The target is the bacterial hydroxyphenylacetyl-CoA thioesterase PaaI.

Target sequence: MTPAEVFHRMYDNDPFSQWLGISLVSVGAGACTLKMQVRAEMLNGFGVAHGGITFSLADSAFAFACNSHGRHAVSIHCSVEHTAPVFENDVLTATATEDHLGNSVSNYAIRVTRHDGAVVALFRGVAFRKKNLWE

Starting minibinder sequence: SPPPEQMTEEERQAYVKDLGEMLAILLEDIEETKNPPRIFVDTAQIAYDVIVELLYRYSGGQVKEKSLKVIARAKKLLAEHEKIVTAREKAQGQ

Modelled complex:
Amino acid sequence: MTPAEVFHRMYDNDPFSQWLGISLVSVGAGACTLKMQVRAEMLNGFGVAHGGITFSLADSAFAFACNSHGRHAVSIHCSVEHTAPVFENDVLTATATEDHLGNSVSNYAIRVTRHDGAVVALFRGVAFRKKNLWE
Amino acid sequence: SPPPEQMTEEERQAYVKDLGEMLAILLEDIEETKNPPRIFVDTAQIAYDVIVELLYRYSGGQVKEKSLKVIARAKKLLAEHEKIVTAREKAQGQ
């Protein structure tokens, strides 16, 4: 399967990513760029986006990137640093890049940027590559 | 994953089998990576630590002999890989 075919297979069965309102900007081997707009129901009591929203967008980009090679890949570990506030109506872009692709383990860096270019989160994901292929 | 007391025995056994398969694949990857980059060693160590912890947890501390051999071998090779990378970095820092 191509990276785009894997993306659609995953996304069609991912109501959480659909609820976030994620749209695909691009997907390729080991790479994924997603976009979403922050909605009012995503804000915390201070009027700033819940940190879980930015984490979730990055996690989706990570999932599509690590599975893009056609083998099932599962998340083993991830971490996030929140580096700027996120407000209602901000348009966020998550860009996943592959730092390592091994036979078993893989490592990804995801940057989340706001429309104005500010980096709002830095995410690191470790995925384990299973033998199973996407069908 | 759900706590072990909430899983069916069939689900637990399937999960343990899956973890064992992942560990075997990881060992193969470590064995085949003879001149490892730093990022491989760090990433493989993370995966090893997580998989081994879960394997012990969901096996009730009674890990199968085959898996114990894989655990020990992978641990040894990862330590050897760490020494290689550390020595290379020390030489490059001088």

All structures and outcomes below are computed from a model, so treat them as plausible predictions that no experiment has checked.

The first mutant changes the binder's alanine 47 to tyrosine. Ala47 sits in helix 2, where its methyl group just grazes the target's Ile76, Val105 and Phe128. The mutation is predicted to be very damaging. The model can no longer place the binder on the target with any confidence, so there are no new contacts to inspect. Most likely the helix lies too close to the target here to leave room for a ring.

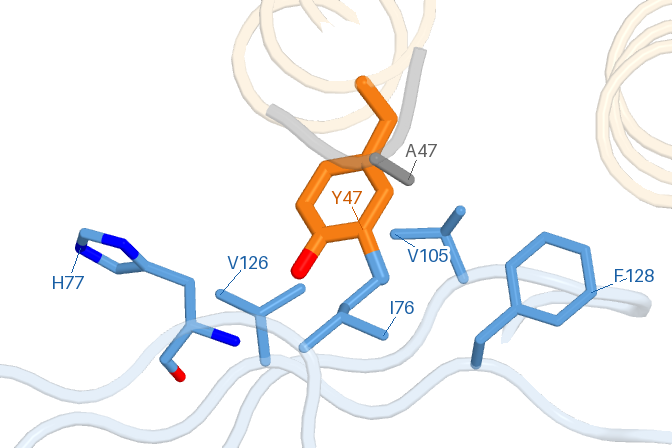
Alanine 47 to tyrosine, with the old side chain in gray, the new one in orange, and target residues including Ile76, Val105 and Phe128 in blue. Here and below, any dashes link polar atoms that lie close in one sampled model; the discussion ignores those that don't recur across predictions.

Again from the starting design, the next mutant takes alanine 47 to tryptophan, at the same point of light contact with the target's Ile76, Val105 and Phe128. Computed binding goes down sharply. As with tyrosine, no reliable bound arrangement emerges. Both results suggest that a residue with little contact can still matter, because being small lets its neighbors reach the target.

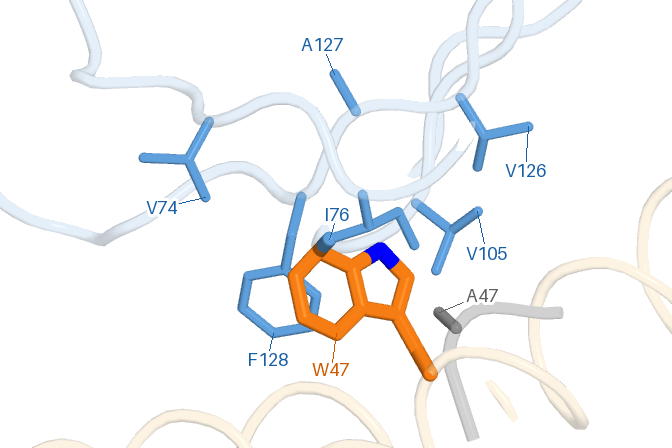
Alanine 47 to tryptophan, with target residues including Ile76, Val105, Val126 and Phe128.

One turn earlier in helix 2 comes threonine 43 to tryptophan. The binder's Thr43 rests against the target's Val105 and Val126 and hydrogen bonds to its Asn107. The calculation strongly disfavors this mutant, and its position on the target becomes uncertain. Threonine offers a methyl group and a hydroxyl in very little space, which seems to suit this partly polar patch. An indole probably cannot fit there or reproduce that hydrogen bond.

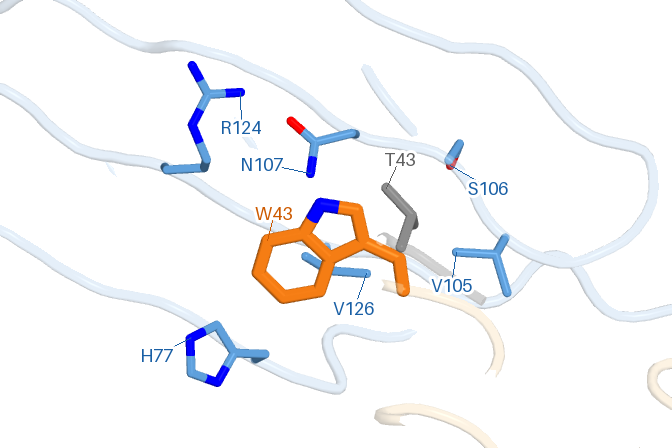
Threonine 43 to tryptophan, among target residues including Val105, Asn107 and Val126.

In helix 1, the next mutation is aspartate 29 to glutamate. The binder's Asp29 lies against a target loop at Asn103 and Ser104, hydrogen bonding to the backbone of both and to the serine side chain. The modelled interaction gets stronger, and this becomes the best design so far. Glu29 keeps those bonds, adds one to the backbone of the target's Val105, and reaches its Gly102. Elsewhere, binder Thr43 picks up target Ser106, while binder Ile25 loses target Ser104. The extra methylene probably lets the carboxylate settle farther into the loop, where backbone NH groups can donate hydrogen bonds to it.

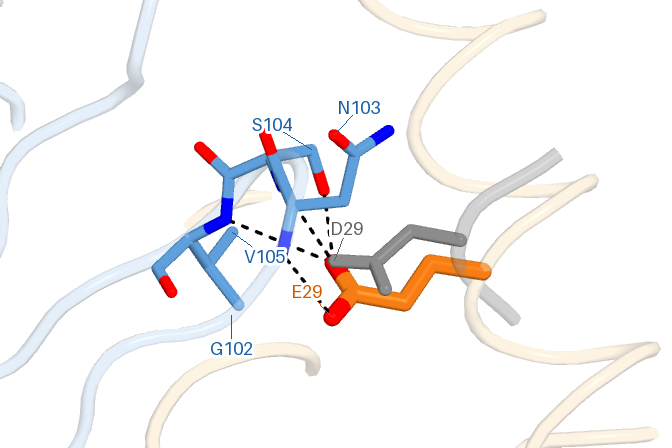
Aspartate 29 to glutamate, beside the target's Gly102, Asn103, Ser104 and Val105.

With Glu29 carried forward, the next mutant changes phenylalanine 40 to isoleucine. This helix 2 ring leans on the target's His100 and Val105. Computed binding drops a long way. Ile40 reaches only His100, and the surrounding contacts shift: binder Leu26 meets target Val105, binder Ile39 leaves His100, and binder Thr43 trades target Val126 for His100. Being hydrophobic is apparently not enough here, as the shorter, branched side chain does not span both partners.

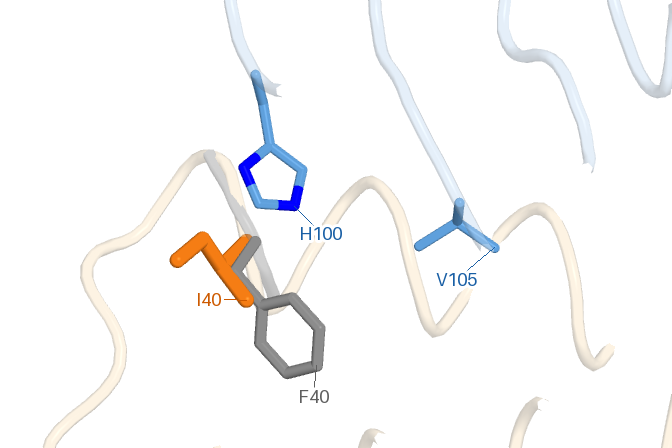
Phenylalanine 40 to isoleucine, with the target's His100 and Val105.

Next door, isoleucine 39 to serine replaces a side chain that touches the target's His100 and Asn107 in the best design so far. The mutation is predicted to be tolerated, with no real gain, so Ile39 stays. Ser39 contacts His100 and hydrogen bonds to it, which may offset the lost nonpolar surface. Binder Leu26 and Thr43 gain contacts too, while the losses include the salt bridge from binder Asp18 to target Lys130 and the bond from binder Glu29 to the target's Val105 backbone.

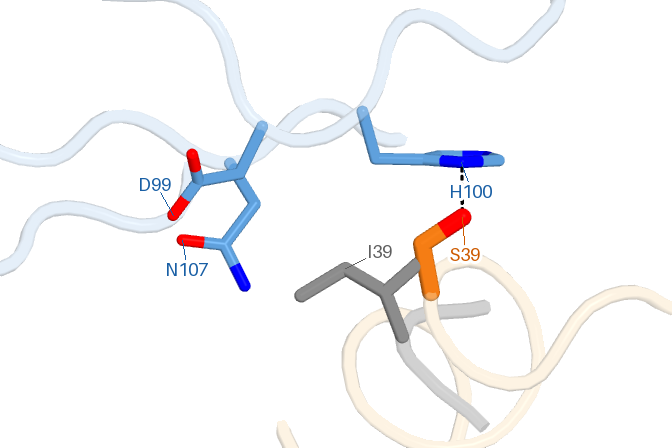
Isoleucine 39 to serine, near the target's Asp99, His100 and Asn107.

Back in helix 1, methionine 22 to isoleucine alters a residue that lies against the target's Phe128. This one is disfavored by the calculation. Ile22 still touches the ring, but the salt bridge between binder Asp18 and target Lys130 disappears. That bridge also goes missing in the tolerated Ser39 mutant, so it may not be the whole explanation. Flexible methionine may simply adapt to the ring better than a beta-branched residue does.

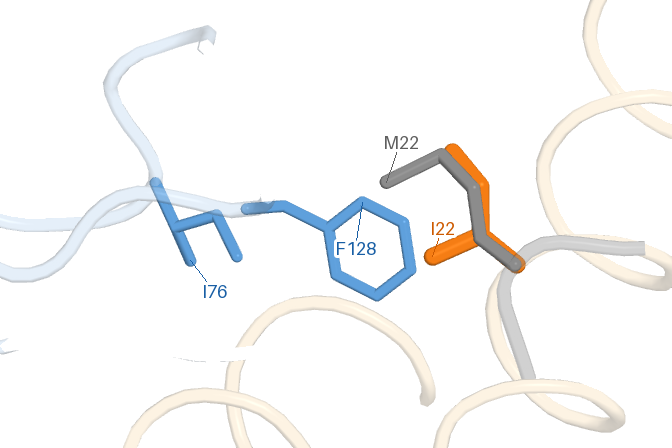
Methionine 22 to isoleucine, with the target's Ile76 and Phe128.

The next mutant takes isoleucine 46 to phenylalanine, where helix 2 meets the target's His77 and Val126. The modelled interaction gets weaker. Phe46 has the same partners, so the contacts alone do not explain the loss. One possibility is that a large, flat ring sits less comfortably against these strands than a compact aliphatic group.

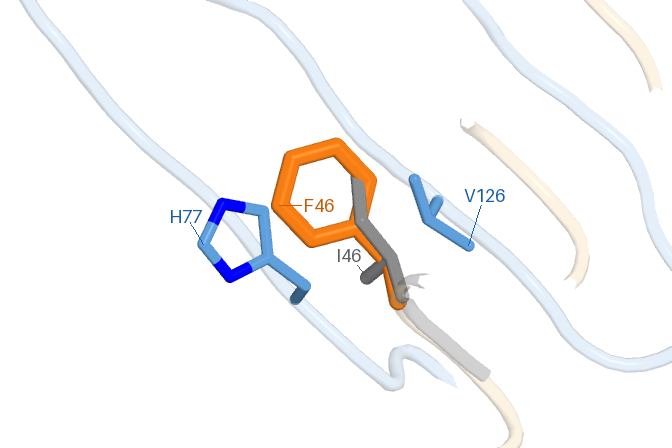
Isoleucine 46 to phenylalanine, alongside the target's His77 and Val126.

Glutamate 29 to methionine changes the binder residue that hydrogen bonds to the target's backbone from Asn103 through Val105, and to its Ser104 side chain. Computed binding falls steeply, and the model finds no trustworthy way to seat the binder. Methionine has roughly the reach of glutamate but is a poor hydrogen bond acceptor, which suggests that the loop needs the polar tip as well as the length.

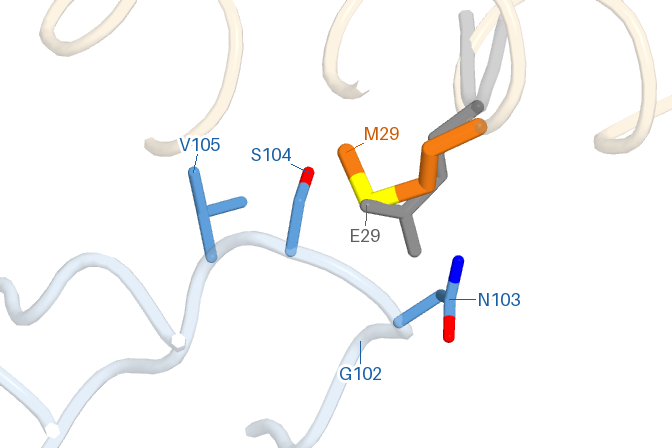
Glutamate 29 to methionine, with target residues Gly102 through Val105.

A turn away in helix 1 is isoleucine 25 to phenylalanine. In the best design so far, Ile25 contacts the target's Phe128 and Lys131. The mutation is predicted to be advantageous and is kept along with Glu29. Phe25 retains both partners and extends to the target's Asn103 and Ser104, while binder Met22 gains a contact with target Lys130. The larger ring seems to fill the space between Phe128 and the loop that Glu29 holds.

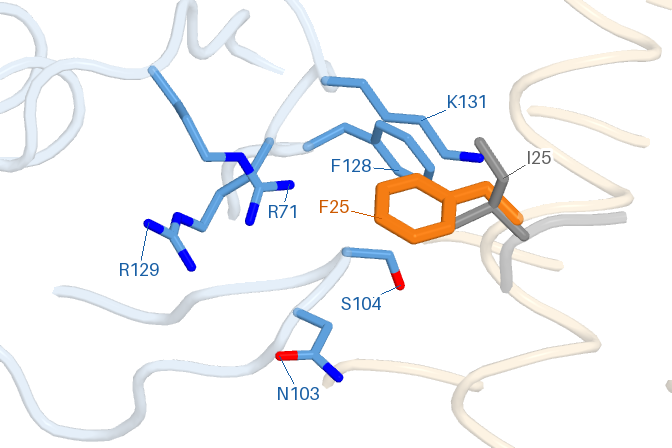
Isoleucine 25 to phenylalanine, among target residues including Asn103, Ser104, Phe128 and Lys131.

On that background, isoleucine 51 to methionine changes a helix 2 residue that also touches the target's Phe128. Computed binding stays about level, and Ile51 is retained. Met51 reaches the target's Ile76 as well as Phe128, but binder Met22 loses its contact with target Lys130. The two changes may roughly cancel.

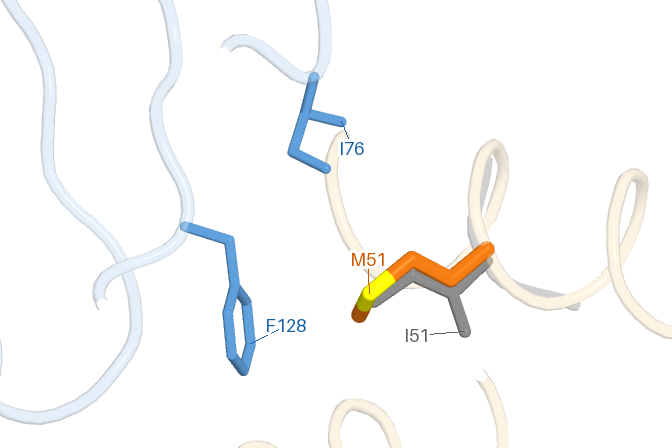
Isoleucine 51 to methionine, shown with the target's Ile76 and Phe128.

Proline 37 to serine falls in a binder loop, at a residue with no lasting contact with the target. The calculation is essentially indifferent, so the proline stays. Ser37 makes no lasting contact either, and the modelled interface does not appear to depend on the stiffness that proline gives this loop.

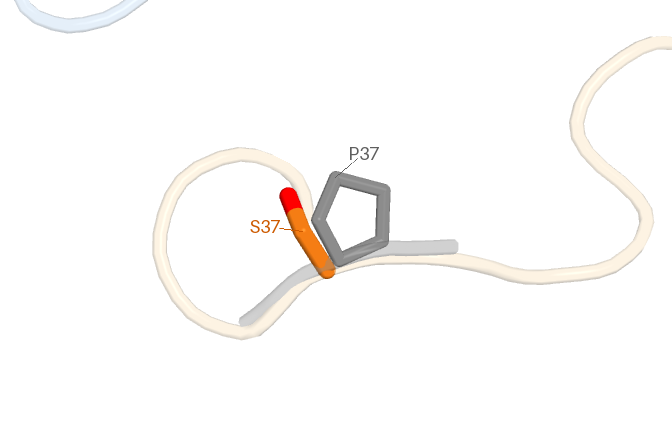
Proline 37 to serine, with no target residue near enough to be drawn.

The next mutant changes phenylalanine 40 to leucine, replacing the ring that spans the target's His100 and Val105. This is predicted to be damaging. Like isoleucine before it, Leu40 keeps His100 and loses Val105, although this time the neighboring contacts hold. Since both aliphatic replacements drop the same partner, the reach of phenylalanine probably matters, and its flat face may also suit the histidine.

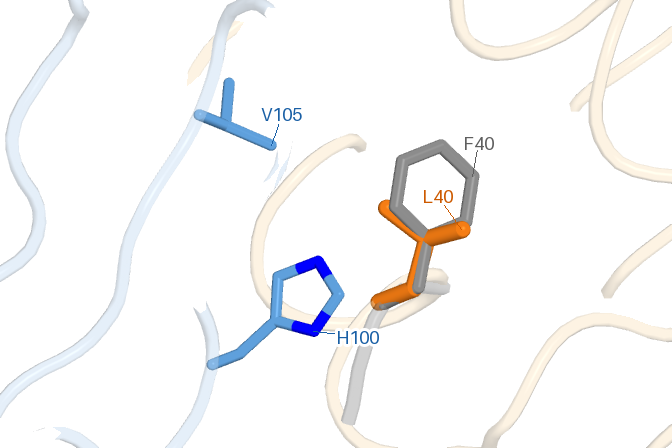
Phenylalanine 40 to leucine, next to the target's His100 and Val105.

Isoleucine 46 to leucine moves the branch point of a side chain that rests on the target's His77 and Val126. The modelled interaction is about as strong as before, and the mutation is not kept. Leu46 holds on to His77 but not Val126, and binder Met22 slips off target Lys130. Taken with the phenylalanine result, this suggests that a medium aliphatic side chain matters more here than its exact shape.

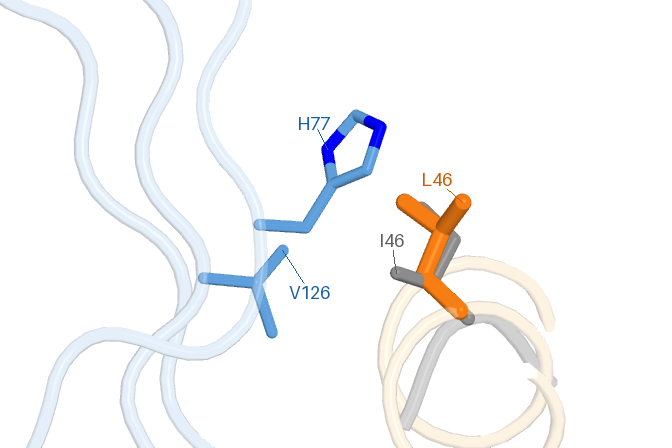
Isoleucine 46 to leucine, with the target's His77 and Val126.

Farther along helix 2 comes leucine 54 to arginine. The binder's Leu54 has no consistent partner on the target. Computed binding goes up, so Arg54 joins Phe25 and Glu29 in the best design so far. The arginine only brushes the target's Ile76 and forms no salt bridge with the target, leaving the gain largely unexplained. A charged residue may suit this rim position better than leucine, but that is a guess.

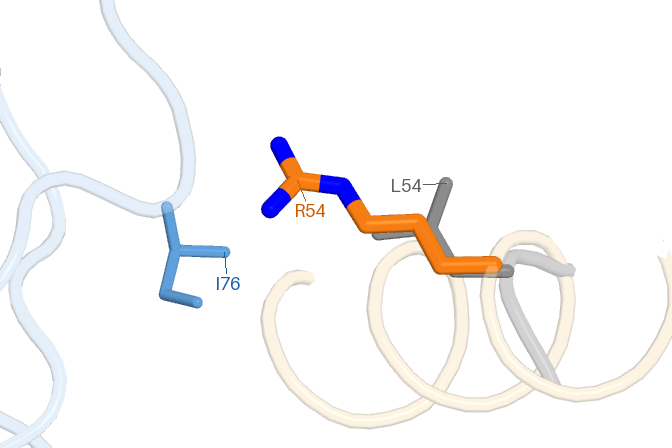
Leucine 54 to arginine, near the target's Ile76.

Glutamate 29 to glutamine puts an amide in place of the carboxylate that bonds to the target's backbone at Asn103, Ser104 and Val105. The mutant is heavily disfavored by the calculation. Gln29 keeps most of the contacts, losing only the hydrogen bond to the Asn103 backbone. Glutamine has nearly the same shape, but it is neutral and swaps an acceptor oxygen for a donor NH2. The loop therefore seems to need the charge, both acceptor oxygens, or all of these together.

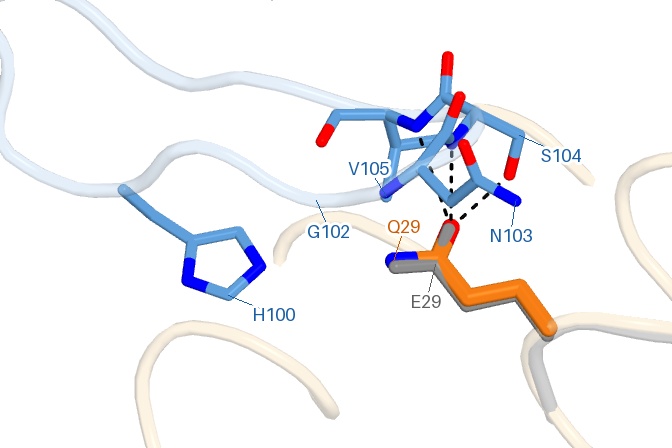
Glutamate 29 to glutamine, with the target's His100 and Gly102 through Val105.

In helix 2, alanine 44 to phenylalanine replaces a methyl group in glancing contact with the target's Val105. The modelled interaction weakens. Phe44 does press against Val105, as the binder's Leu26 and Ala47 now do. However, binder Glu29 loses its bond to the Val105 backbone, binder Asp18 loses its salt bridge to target Lys130, and binder Ile39 leaves target Asn107. The ring probably nudges the binder out of position, at a cost that the added packing does not repay.

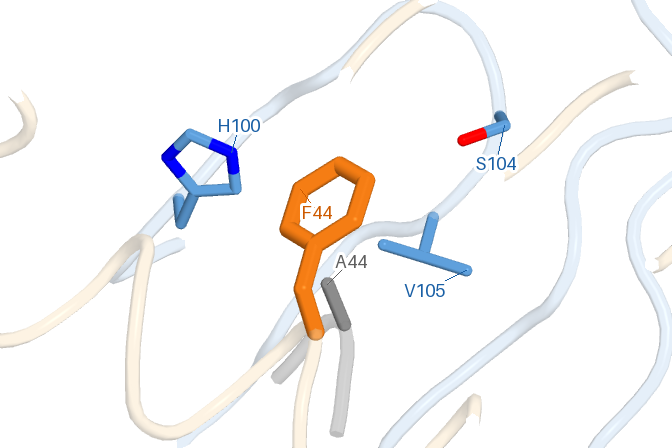
Alanine 44 to phenylalanine, beside the target's His100, Ser104 and Val105.

Glutamate 29 to lysine reverses the charge on the binder side chain nestled against the target's Gly102 through Val105. Computed binding goes far down. Lys29 still touches Asn103 and Ser104, but all the hydrogen bonds at this position vanish. An ammonium group cannot accept them, which fits the picture from aspartate, methionine and glutamine: this site appears to prefer a carboxylate with enough reach.

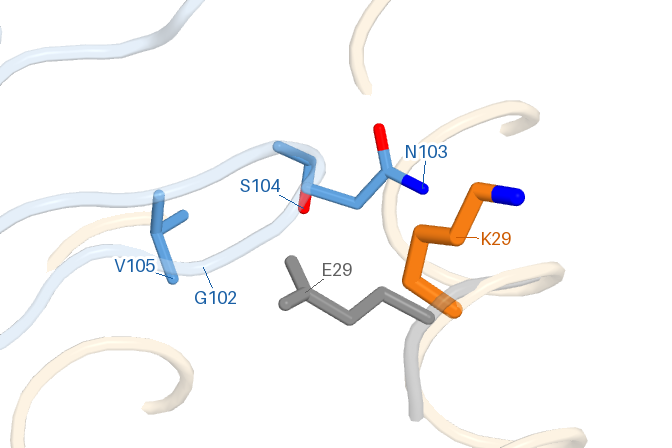
Glutamate 29 to lysine, with the target's Gly102, Asn103, Ser104 and Val105.

The best design overall combines aspartate 29 to glutamate, isoleucine 25 to phenylalanine and leucine 54 to arginine. The calculation favors it by a wide margin over the starting design, and its interface is predicted with confidence.

Final sequence: SPPPEQMTEEERQAYVKDLGEMLAFLLEEIEETKNPPRIFVDTAQIAYDVIVERLYRYSGGQVKEKSLKVIARAKKLLAEHEKIVTAREKAQGQ

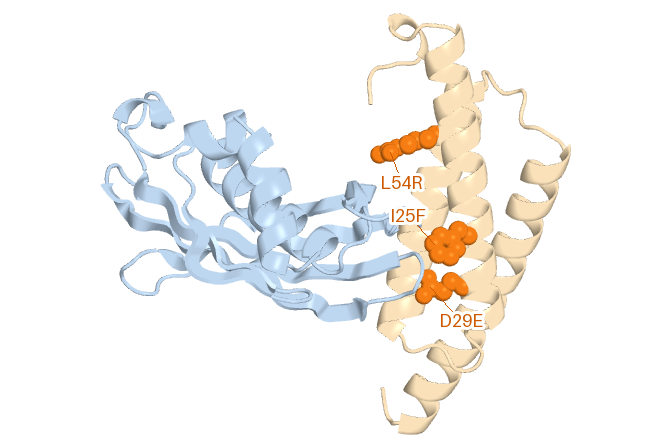
The whole final complex, with the target in pale blue, the binder in pale orange and the side chains that differ from the start as orange spheres.

So what does this target want from a binder? The predictions favor a glutamate at binder position 29, hydrogen bonded to the target's backbone from Asn103 to Val105 and to its Ser104 side chain. Aspartate serves less well, and methionine, glutamine and lysine are all strongly disfavored. They also favor a hydrophobic cluster around the target's Phe128, supplied by the binder's Met22, Phe25 and Ile51. Methionine is preferred to isoleucine at 22, either will do at 51, and the ring at 25 also reaches the target's Arg71, Asn103, Ser104 and Lys131. A salt bridge from binder Asp18 to target Lys130 borders this cluster.

Along the binder's helix 2, the predictions favor phenylalanine at 40 to span the target's His100 and Val105, a compact threonine at 43 to bond with its Asn107, and isoleucine or leucine at 46 against its His77. Binder Val50 covers target Ile76. Binder positions 37 and 39 both accept serine, and arginine is preferred to leucine at 54 for reasons that remain unclear.

The main things to avoid, according to the model, are losing the carboxylate at binder position 29, giving up the ring at 40, and adding aromatic bulk in the middle of helix 2. The rings tried at 44 and 46 lower computed binding, and those at 43 and 47 lower it severely, so the favored design keeps alanine at 44 and 47 and gains its extra aromatic contact at 25, where there appears to be room.